Mutating a nanobody against MoaC

The target was the probable cyclic pyranopterin monophosphate synthase (MoaC) of Pyrobaculum aerophilum.

Target sequence: MIVDISKKPDVFRYARASANADVKKCNTAVAAKAATVASRYLPFLHPLPLSATAWCKDGKFYVEGIAHWQTGVEMDVLFGVLVGLLGSGAVKIENLRVEIKQKQTTPPIIENVNTSEAPITREGDLVASAYGRMKVVNLDIVKNPVEKGHPIYAAQTAAALNAKRLCELLGGPCPSVQHFKIEIITSDSVEVRTFIKARDITPAPEALFSAGVALLTIWDMIKKYEKDENGQYPYTYISELHLD

Starting nanobody, numbered sequentially along the chain: EVQLVESGGGLVQPGGSLTLSCAASGFTFSSYWLAWYRQAPGKKRELVAGISSGGDTLYMDSVKGRFTISRDNAKNSVYLQMNSLRAEDTAVYYCAKEYGDSYLDYWGQGTLVTVSS

The predicted pose of the binder on its target:
């Protein structure tokens, strides 16, 4: 369910997200674009007029965003980091997290940074598997229906739909998906494993993307329980996301 | 203005029962998710139970089967029935109003529950 926000006021909403990854070049243009359209991919996000900027520094990839709107932008910028790293050729992503989230009456300052683009390589095996792990405070909530629906079932559906949609964001040739499988388990964290078989080009980016989308869908559905009293996420993040 | 006023805290023996109440005003009560949180000395505030606008309930594992959240939309009130109380349940209990998906915006003053022999 997309929650009713019709009575919420507009305020300036700011967030910055980051992740660690070892990439040769940073595709910041793809990241910024992906953040602005995240609600088309994460099923419970409200659409909003986001302005986004992305950059790399010291082995970290960053996206920040601002909107004058009824809802926060932290999920949008997290999605931007995920897609930006996949568009940069990342095969291992660590510590995808919200660094800060703010609600303000005046516009925050967003620095203009260099935007770059690099096409990803589509060489590799036609079968790919990915693994992801997300730390959460309220693991029991993930196992139960919430106001938006059941987090695990929603994440499985969102991942399956998105396994075919990464090339909308990255451009270039799209794999012809022949098979998709996802498993989500809860241990001391939320763990996801995706498997994709494609006919023609490697689906490795799609395996990572669909795993990331599953975790972000769960995060979005439980986020009100994960926030501390200051509206931050000190203990909720995707600790690892990598190819098998 | 939004107000949430908790009551019903007190001293109770282990194994005892207590009912917390939260009186709400300043908003359309029936339209919002309400929750009980608690904070023990030196610990972070934790969710105890929640109830949706539609009446769906959520409980943390540590209280499941012992605590029951309920709401009365006619009285603009939310309740926490606490049974089989343990020393670990000693905390200040807070009523909180959810504001859509974003975060909890409003908190009451709290009511102290002490479980002691």
């Amino acid at each position: 369910m997309i929650v009713d926000i019709s009575k919420k006021p507009d305020v300036f909403r700011y967030a910055r997200a980051s992740a660690n990854a070892d990439v040769k070049k940073c595709n910041t243009a793809v990241a910024a674009k992906a953040a602005t359209v995240a609600s088309r991919y994460l099923p419970f996000l409200h659409p909003l007029p986001l302005s986004a900027t992305a950059w790399c520094k010291d082995g970290k990839f960053y996206v920040e965003g601002i909107a004058h709107w009824q809802t926060g932008v932290e999920m949008d910028v997290l999605f931007g980091v995920l897609v930006g790293l996949l568009g940069s050729g990342a095969v291992k992503i660590e510590n995808l997290r919200v660094e800060i989230k703010q609600k303000q009456t005046t516009p925050p300052i967003i620095e203009n940074v260099n935007t770059s683009e690099a096409p990803i390589t589509r060489e590799g095996d036609l079968v790919a598997s990915a693994y992801g792990r997300m730390k959460v405070v309220n693991l029991d909530i993930v196992k139960n229906p919430v106001e938006k629906g059941h987090p695990i079932y929603a994440a499985q559906t969102a991942a399956a739909l998105n396994a075919k949609r990464l090339c909308e964001l990255l451009g270039g040739p799209c794999p012809s998906v022949q098979h998709f499988k996802i498993e989500i388990i809860t241990s001391d964290s939320v763990e996801v494993r995706t498997f994709i078989k494609a006919r023609d080009i490697t689906p490795a980016p799609e395996a990572l993307f669909s795993a990331g989308v599953a975790l972000l869908t769960i995060w979005d559905m439980i986020k009100k329980y994960e926030k501390d009293e200051n509206g931050q996420y000190p203990y909720t993040y995707i600790s690892e996301l990598h190819l098998d | 203005e939004v107000q949430l006023v908790e009551s019903g805290g007190g001293l109770v023996q282990p194994g005892g029962s207590l009912t917390l109440s939260c009186a709400a005003s300043g908003f359309t009560f029936s339209s919002y998710w309400l929750a009980w949180y608690r904070q023990a000395p030196g610990k972070k505030r934790e969710l105890v139970a929640g109830i949706s606008s539609g009446g769906d309930t959520l409980y943390m594992d540590s209280v499941k089967g012992r605590f029951t959240i309920s709401r009365d939309n006619a009285k603009n009130s939310v309740y926490l029935q606490m049974n089989s109380l343990r020393a670990e349940d000693t905390a200040v209990y807070y009523c909180a109003k959810e504001y859509g998906d974003s975060y909890l915006d409003y908190w009451g003053q709290g009511t102290l529950v002490t479980v002691s022999s």

All structures and binding effects here were computed, not measured.

The first variant, K97A+D101E+L104I, was predicted to bind about as poorly as the starting design. All three mutations lay in CDR3, the nanobody's third binding loop. Neither molecule could be placed reliably on the target, so there were no contacts to compare, and the start remained the incumbent, the best design so far.

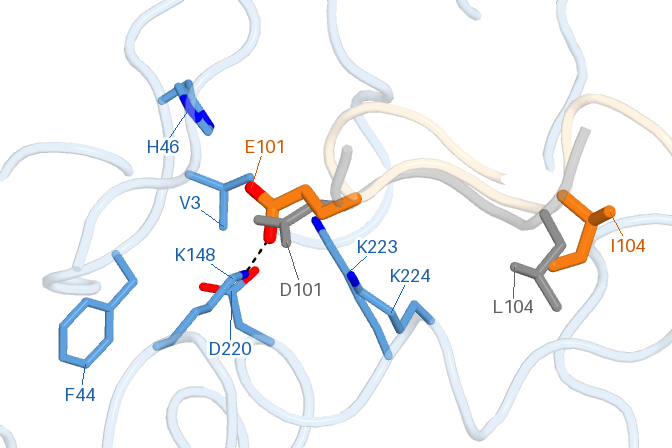
D101E and L104I, with old side chains in gray, new ones in orange, and target residues including V3, K148, K223 and K224 in blue. Dashes in these pictures mark polar contacts in a single prediction; the description keeps to bonds found in a majority of the models.

E98D+S102Q: no predicted change in binding. Shortening an acidic side chain and lengthening a polar one in CDR3 left the nanobody without a convincing binding position, and neither mutation was kept.

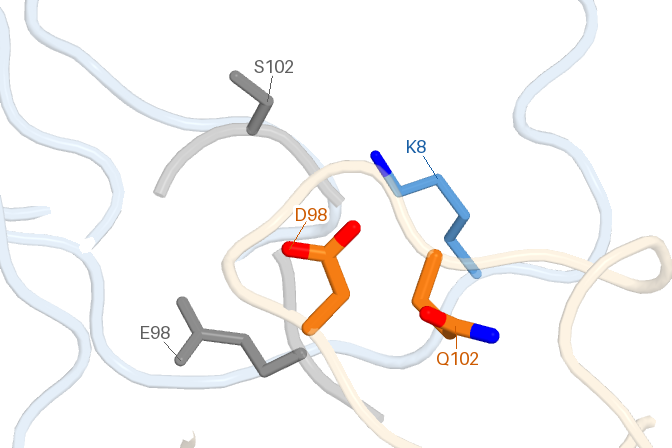
S102Q and E98D with target K8, the old binder overlaid on the new pose.

In terms of predicted binding, Y99D+S102K was neither a gain nor a loss. This pair put an acid and a base into CDR3, but the placement stayed uncertain and the starting design carried on.

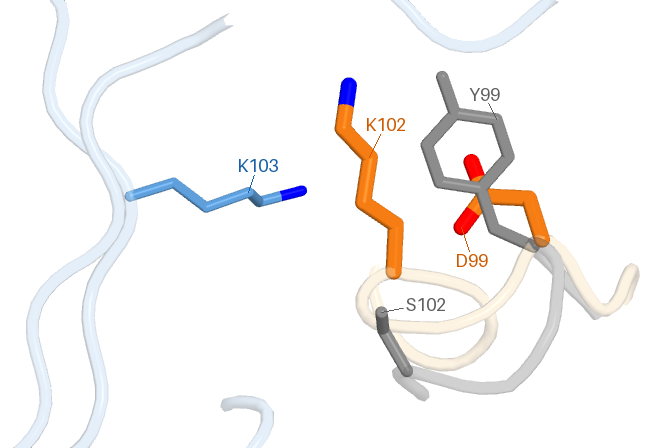
S102K and Y99D with target K103, the old binder overlaid on the new pose.

The K97A+L104I variant seemed, by prediction, to bind far more strongly than the incumbent, and replaced it. The nanobody now had a well-defined position, although neither A97 nor I104 touched the target consistently. The pair may have acted indirectly, by changing how CDR3 sat. The first variant had differed only by also carrying D101E, so the longer acid apparently cancelled the benefit in this background.

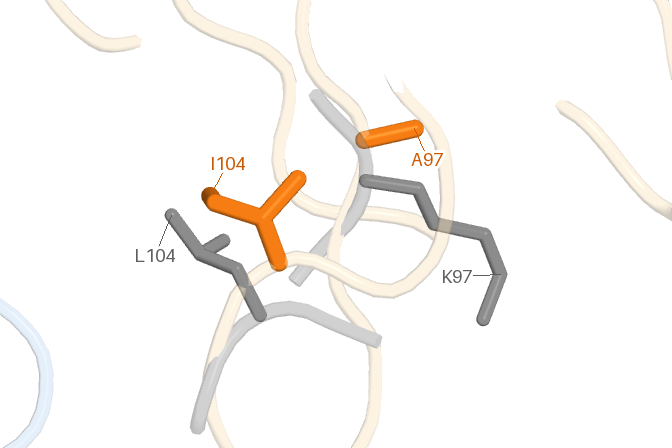
L104I and K97A, with no target residue near enough to draw.

W33Q+S102P: a far worse binder in the prediction, with no dependable placement. In the incumbent, W33 of CDR1 rested against target Y225, while S102 only grazed target K8, K224 and K227. Losing the aromatic ring or stiffening CDR3 with proline could each have been responsible.

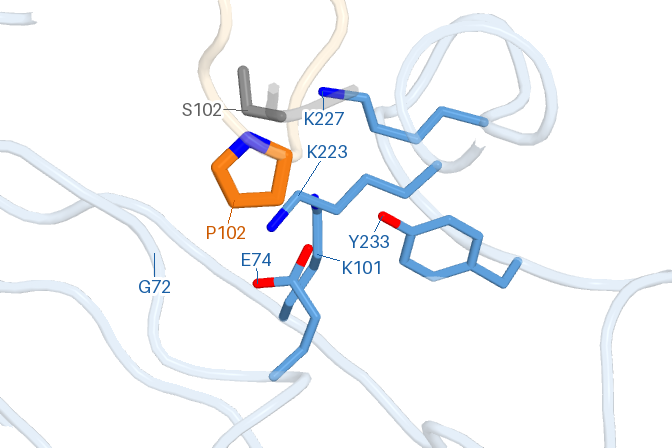
S102P with target residues including K101, K223 and K227, the old binder overlaid on the new pose.

For modelled binding, G50Y+Y103W was a large step backward. G50 in CDR2 had made no lasting contact, whereas Y103 in CDR3 had lain against target K227, D228 and E229. Both mutations added bulk, and the variant no longer docked convincingly. Crowding was plausible, but could not be pinned on either position.

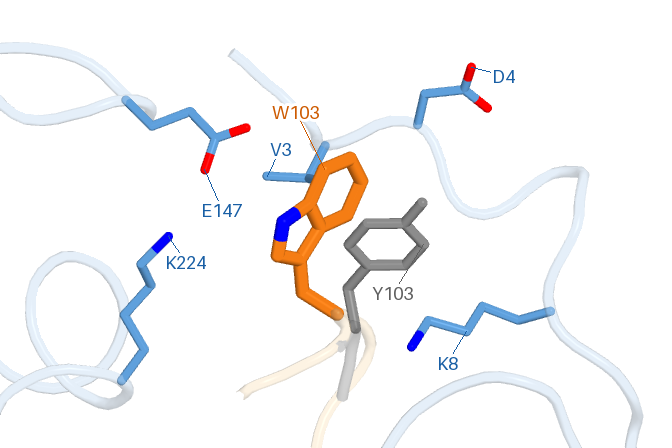
Y103W with target V3, D4, K8, E147 and K224, the old binder overlaid on the new pose.

It appeared from the prediction that S53E+D61K+S102D bound far more strongly than the incumbent, and all three mutations were carried forward. Where serine had only brushed the surface, D102 formed salt bridges with target K8 and R13, plus backbone hydrogen bonds to target K101 and K227. Next door, the binder's D101 switched its salt bridge from target K223 to K227.

In CDR2, position 53 made no steady contact before or after. Framework mutation D61K removed an acid from beside target D140, but gave up a backbone hydrogen bond to it and a salt bridge with target K143. Placing an acid in a basic patch was the likeliest source of the gain, though S102D was not tested alone.

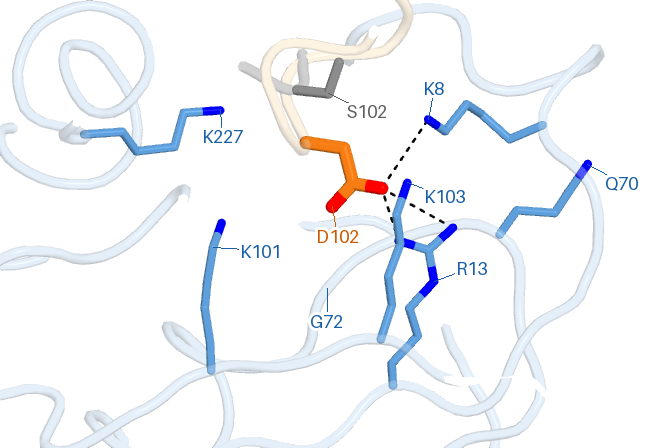
S102D with target residues including K8, R13, K101 and K227.

Y99H+D101Y+D102S+Y103E: a much weaker predicted binder, with no settled position. The incumbent's Y99 had hydrogen-bonded to target D4 and lain along I5, K7 and K8. Its Y103 had nestled against target K101 to K103, N230 and G231. This variant replaced both tyrosines and both salt-bridging acids between them, probably stripping CDR3 of much of its grip.

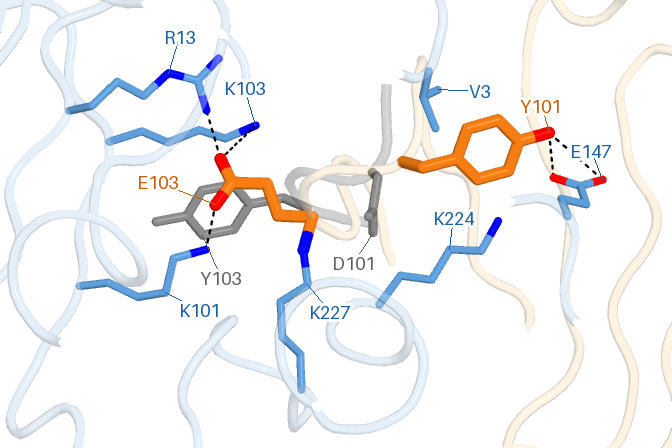
Y103E and D101Y with target residues including V3, K101, K103 and K227.

In computed binding, E53S+D56S+D102S fell far behind the incumbent and lost its defined placement. Neither E53 nor D56 in CDR2 had been in steady contact, so suspicion fell on D102S: serine could not replace the salt bridges to target K8 and R13.

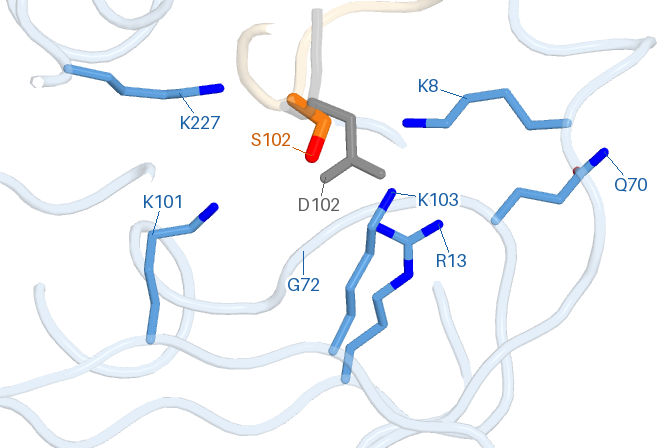
D102S with target residues including K8, R13, K101 and K227.

The E53S+L58I+D102S variant was predicted to bind far less strongly than the incumbent, and could not be positioned with confidence. L58 in CDR2 had leaned on target I141 and Y225, and isoleucine's different branching might have disturbed that fit. The repeated loss of the binder's D102 offered a simpler explanation, without isolating it.

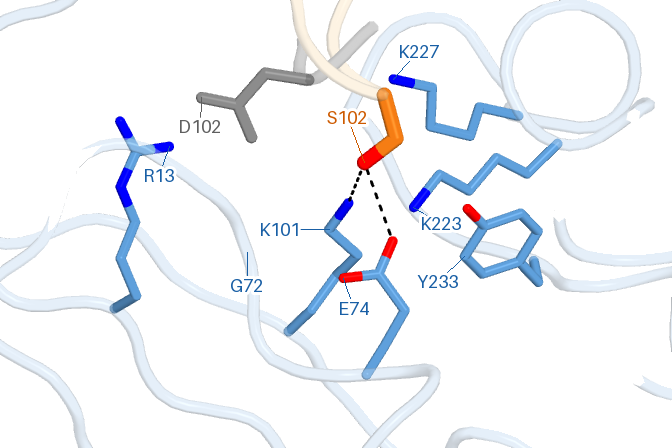
D102S with target residues including R13, K101, K223 and K227.

Y99E+D102Y+Y103S+D105Q: a far worse binder by computation, lacking a clear binding position. Along with the original CDR3 tyrosines and D102, it removed D105, another salt-bridge partner of target K8. The loop still held acids and a ring, which suggested that their positions mattered.

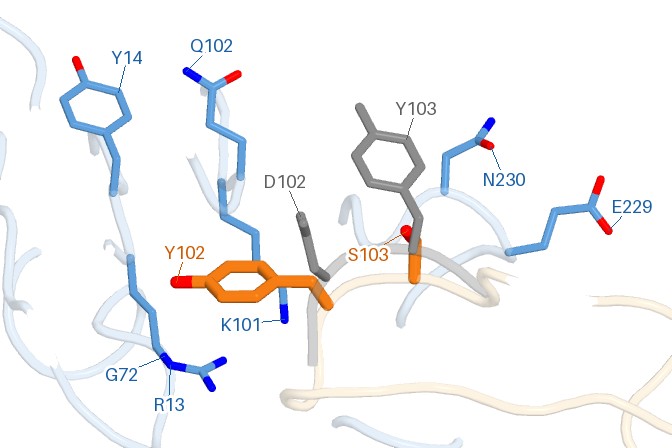
D102Y and Y103S with target residues including R13, K101 and Q102, the old binder overlaid on the new pose.

In terms of predicted binding, W33D+G50Y+E53S+D56R+L58V was a large improvement, and it became the incumbent. The binder's W33 had covered target K224 and Y225. Now Y50 took over that packing, while D33 formed a salt bridge with K224 and the binder's E98 lost its own. R56 reached target V146 and E147, where an aspartate might have been repelled. V58 kept the leucine's contacts, and the binder's S52 gained a hydrogen bond to target E147.

No single mutation could claim the gain. G50Y had earlier been part of a losing pair with W33 still present, so shrinking residue 33 may have made room for the tyrosine. S53 stayed out of contact, and its return here strengthened the case against D102S in the earlier losses.

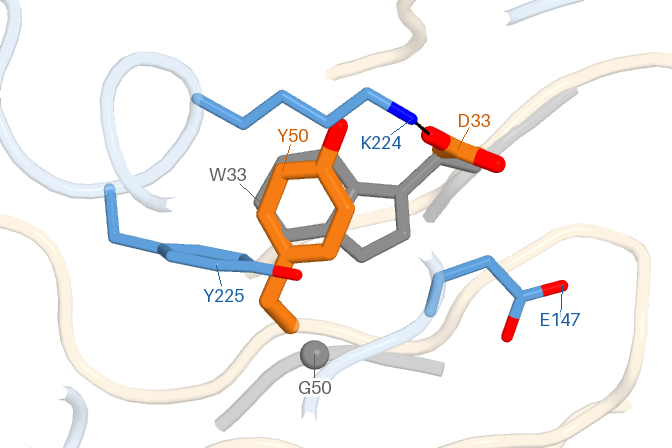
W33D and G50Y with target E147, K224 and Y225.

The S52H+D101E variant seemed, as modelled, to bind more strongly than the incumbent, and took its place. H52 in CDR2 kept the serine's hydrogen bond to target E147 and added both packing and a hydrogen bond with Y225. E101 had the same partners as the aspartate, including salt bridges to target K148 and K223, while the binder's G100 gained a backbone hydrogen bond to target K224. Either mutation could have helped. D101E, harmful in an earlier background, was at least tolerated here.

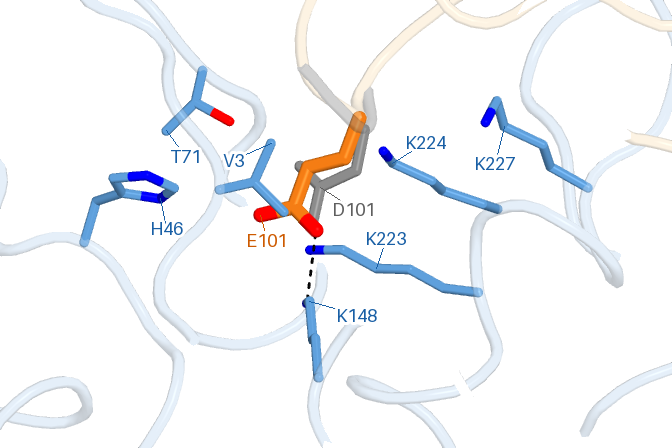
D101E with target residues including V3, K148, K223, K224 and K227.

H52S+R56Y: essentially no change in predicted binding, so the incumbent stayed. S52 still hydrogen-bonded to target E147 but did not reach Y225. Y56 lay against target V146 and E147, without the arginine's hydrogen bond to the P145 backbone. Either the tyrosine made up for the histidine, or the histidine's extra contacts mattered little.

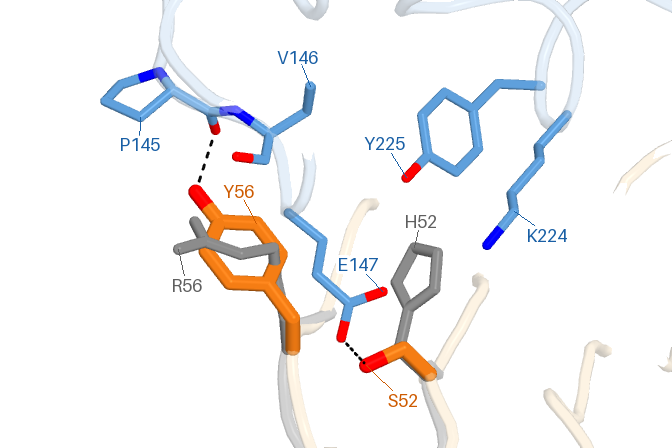
R56Y and H52S with target P145, V146, E147, K224 and Y225.

For expected binding, H52R was a step backward from the incumbent. Arginine made a salt bridge with target E147 but lost the contacts with Y225, and the binder's R56 came away from target V146. The long side chain probably fitted this spot less well, despite its complementary charge.

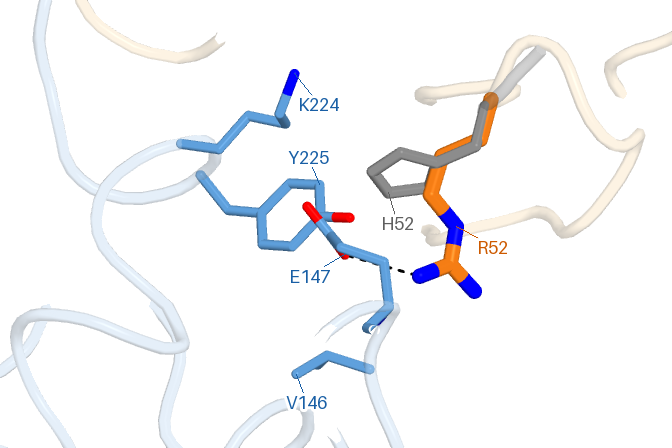
H52R with target V146, E147, K224 and Y225.

The prediction suggested that the D105Y variant bound far less strongly than the incumbent. This lone CDR3 mutation traded a salt bridge with target K8 for packing and a hydrogen bond with target K103. Farther away, target Y225 lost its packing against the binder's L47 and its hydrogen bond with H52. The acid may therefore have helped hold the wider interface in place.

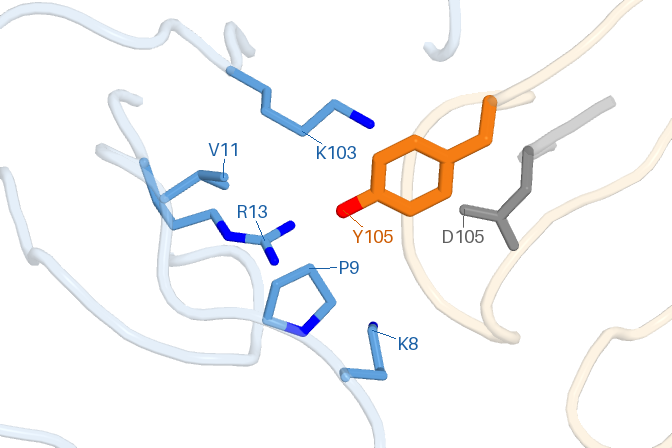
D105Y with target K8, P9, V11, R13 and K103.

H52T+R56N+T57I: about the same predicted binding, and no change of incumbent. T52 rested on target E147 without the histidine's hydrogen bonds, while N56 touched target V146 and E147 and hydrogen-bonded to the E147 backbone. Position 57 made no consistent contact either way. This part of CDR2 appeared to have several ways of meeting the same target loop.

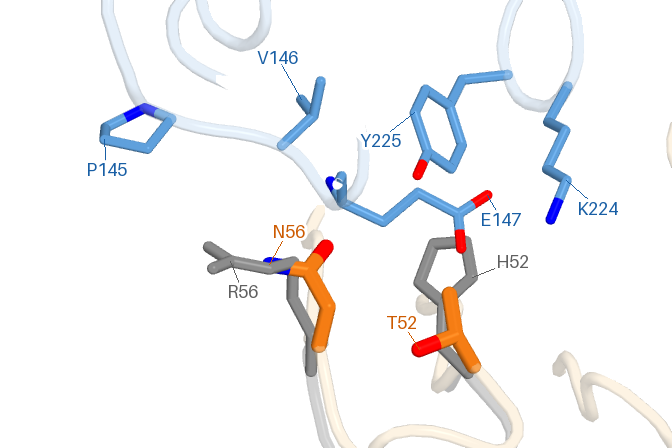
R56N and H52T with target P145, V146, E147, K224 and Y225.

The best design overall was the one reached with S52H+D101E, which had a confidently modelled interface and was predicted to bind far better than the start. In all, it carried W33D+G50Y+S52H+D56R+L58V+D61K+K97A+D101E+S102D+L104I.

Final sequence: EVQLVESGGGLVQPGGSLTLSCAASGFTFSSYDLAWYRQAPGKKRELVAYIHSGGRTVYMKSVKGRFTISRDNAKNSVYLQMNSLRAEDTAVYYCAAEYGEDYIDYWGQGTLVTVSS

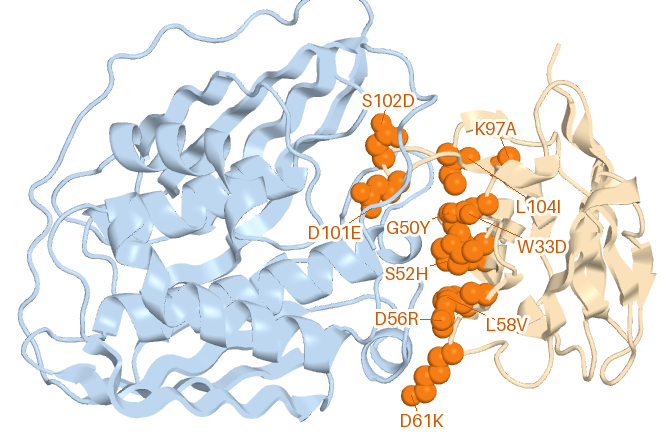
The whole final complex, with the target in pale blue, the binder in pale orange and side chains that differ from the start as orange spheres.

Against this lysine-rich site, the predictions favored an acidic CDR3 with well-placed tyrosines. The binder's E98 paired with target K227, E101 with target K148 and K223, D102 with target K8 and R13, and D105 with target K8. Its Y99 and Y103 combined packing with hydrogen bonds, along target D4 to K8 and K101 to K103 respectively. Alanine at 97 and isoleucine at 104 helped as a pair, without steady contacts of their own.

Outside CDR3, the favored arrangement put an acid at 33 against target K224, an aromatic ring at 50 over target K224 and Y225, and an aliphatic side chain at 58 against target I141 and Y225. Binder positions 52 and 56, facing target P145 to E147, were more forgiving: histidine with arginine, serine with tyrosine, and threonine with asparagine all fared similarly.

The predictions argued most directly against arginine at 52 and tyrosine at 105, each tested alone. They also disfavored every combination that removed the binder's D102, or that replaced its Y99 or Y103 once an interface had formed. A new salt bridge or extra packing was no guarantee of better predicted binding when existing contacts were lost in exchange.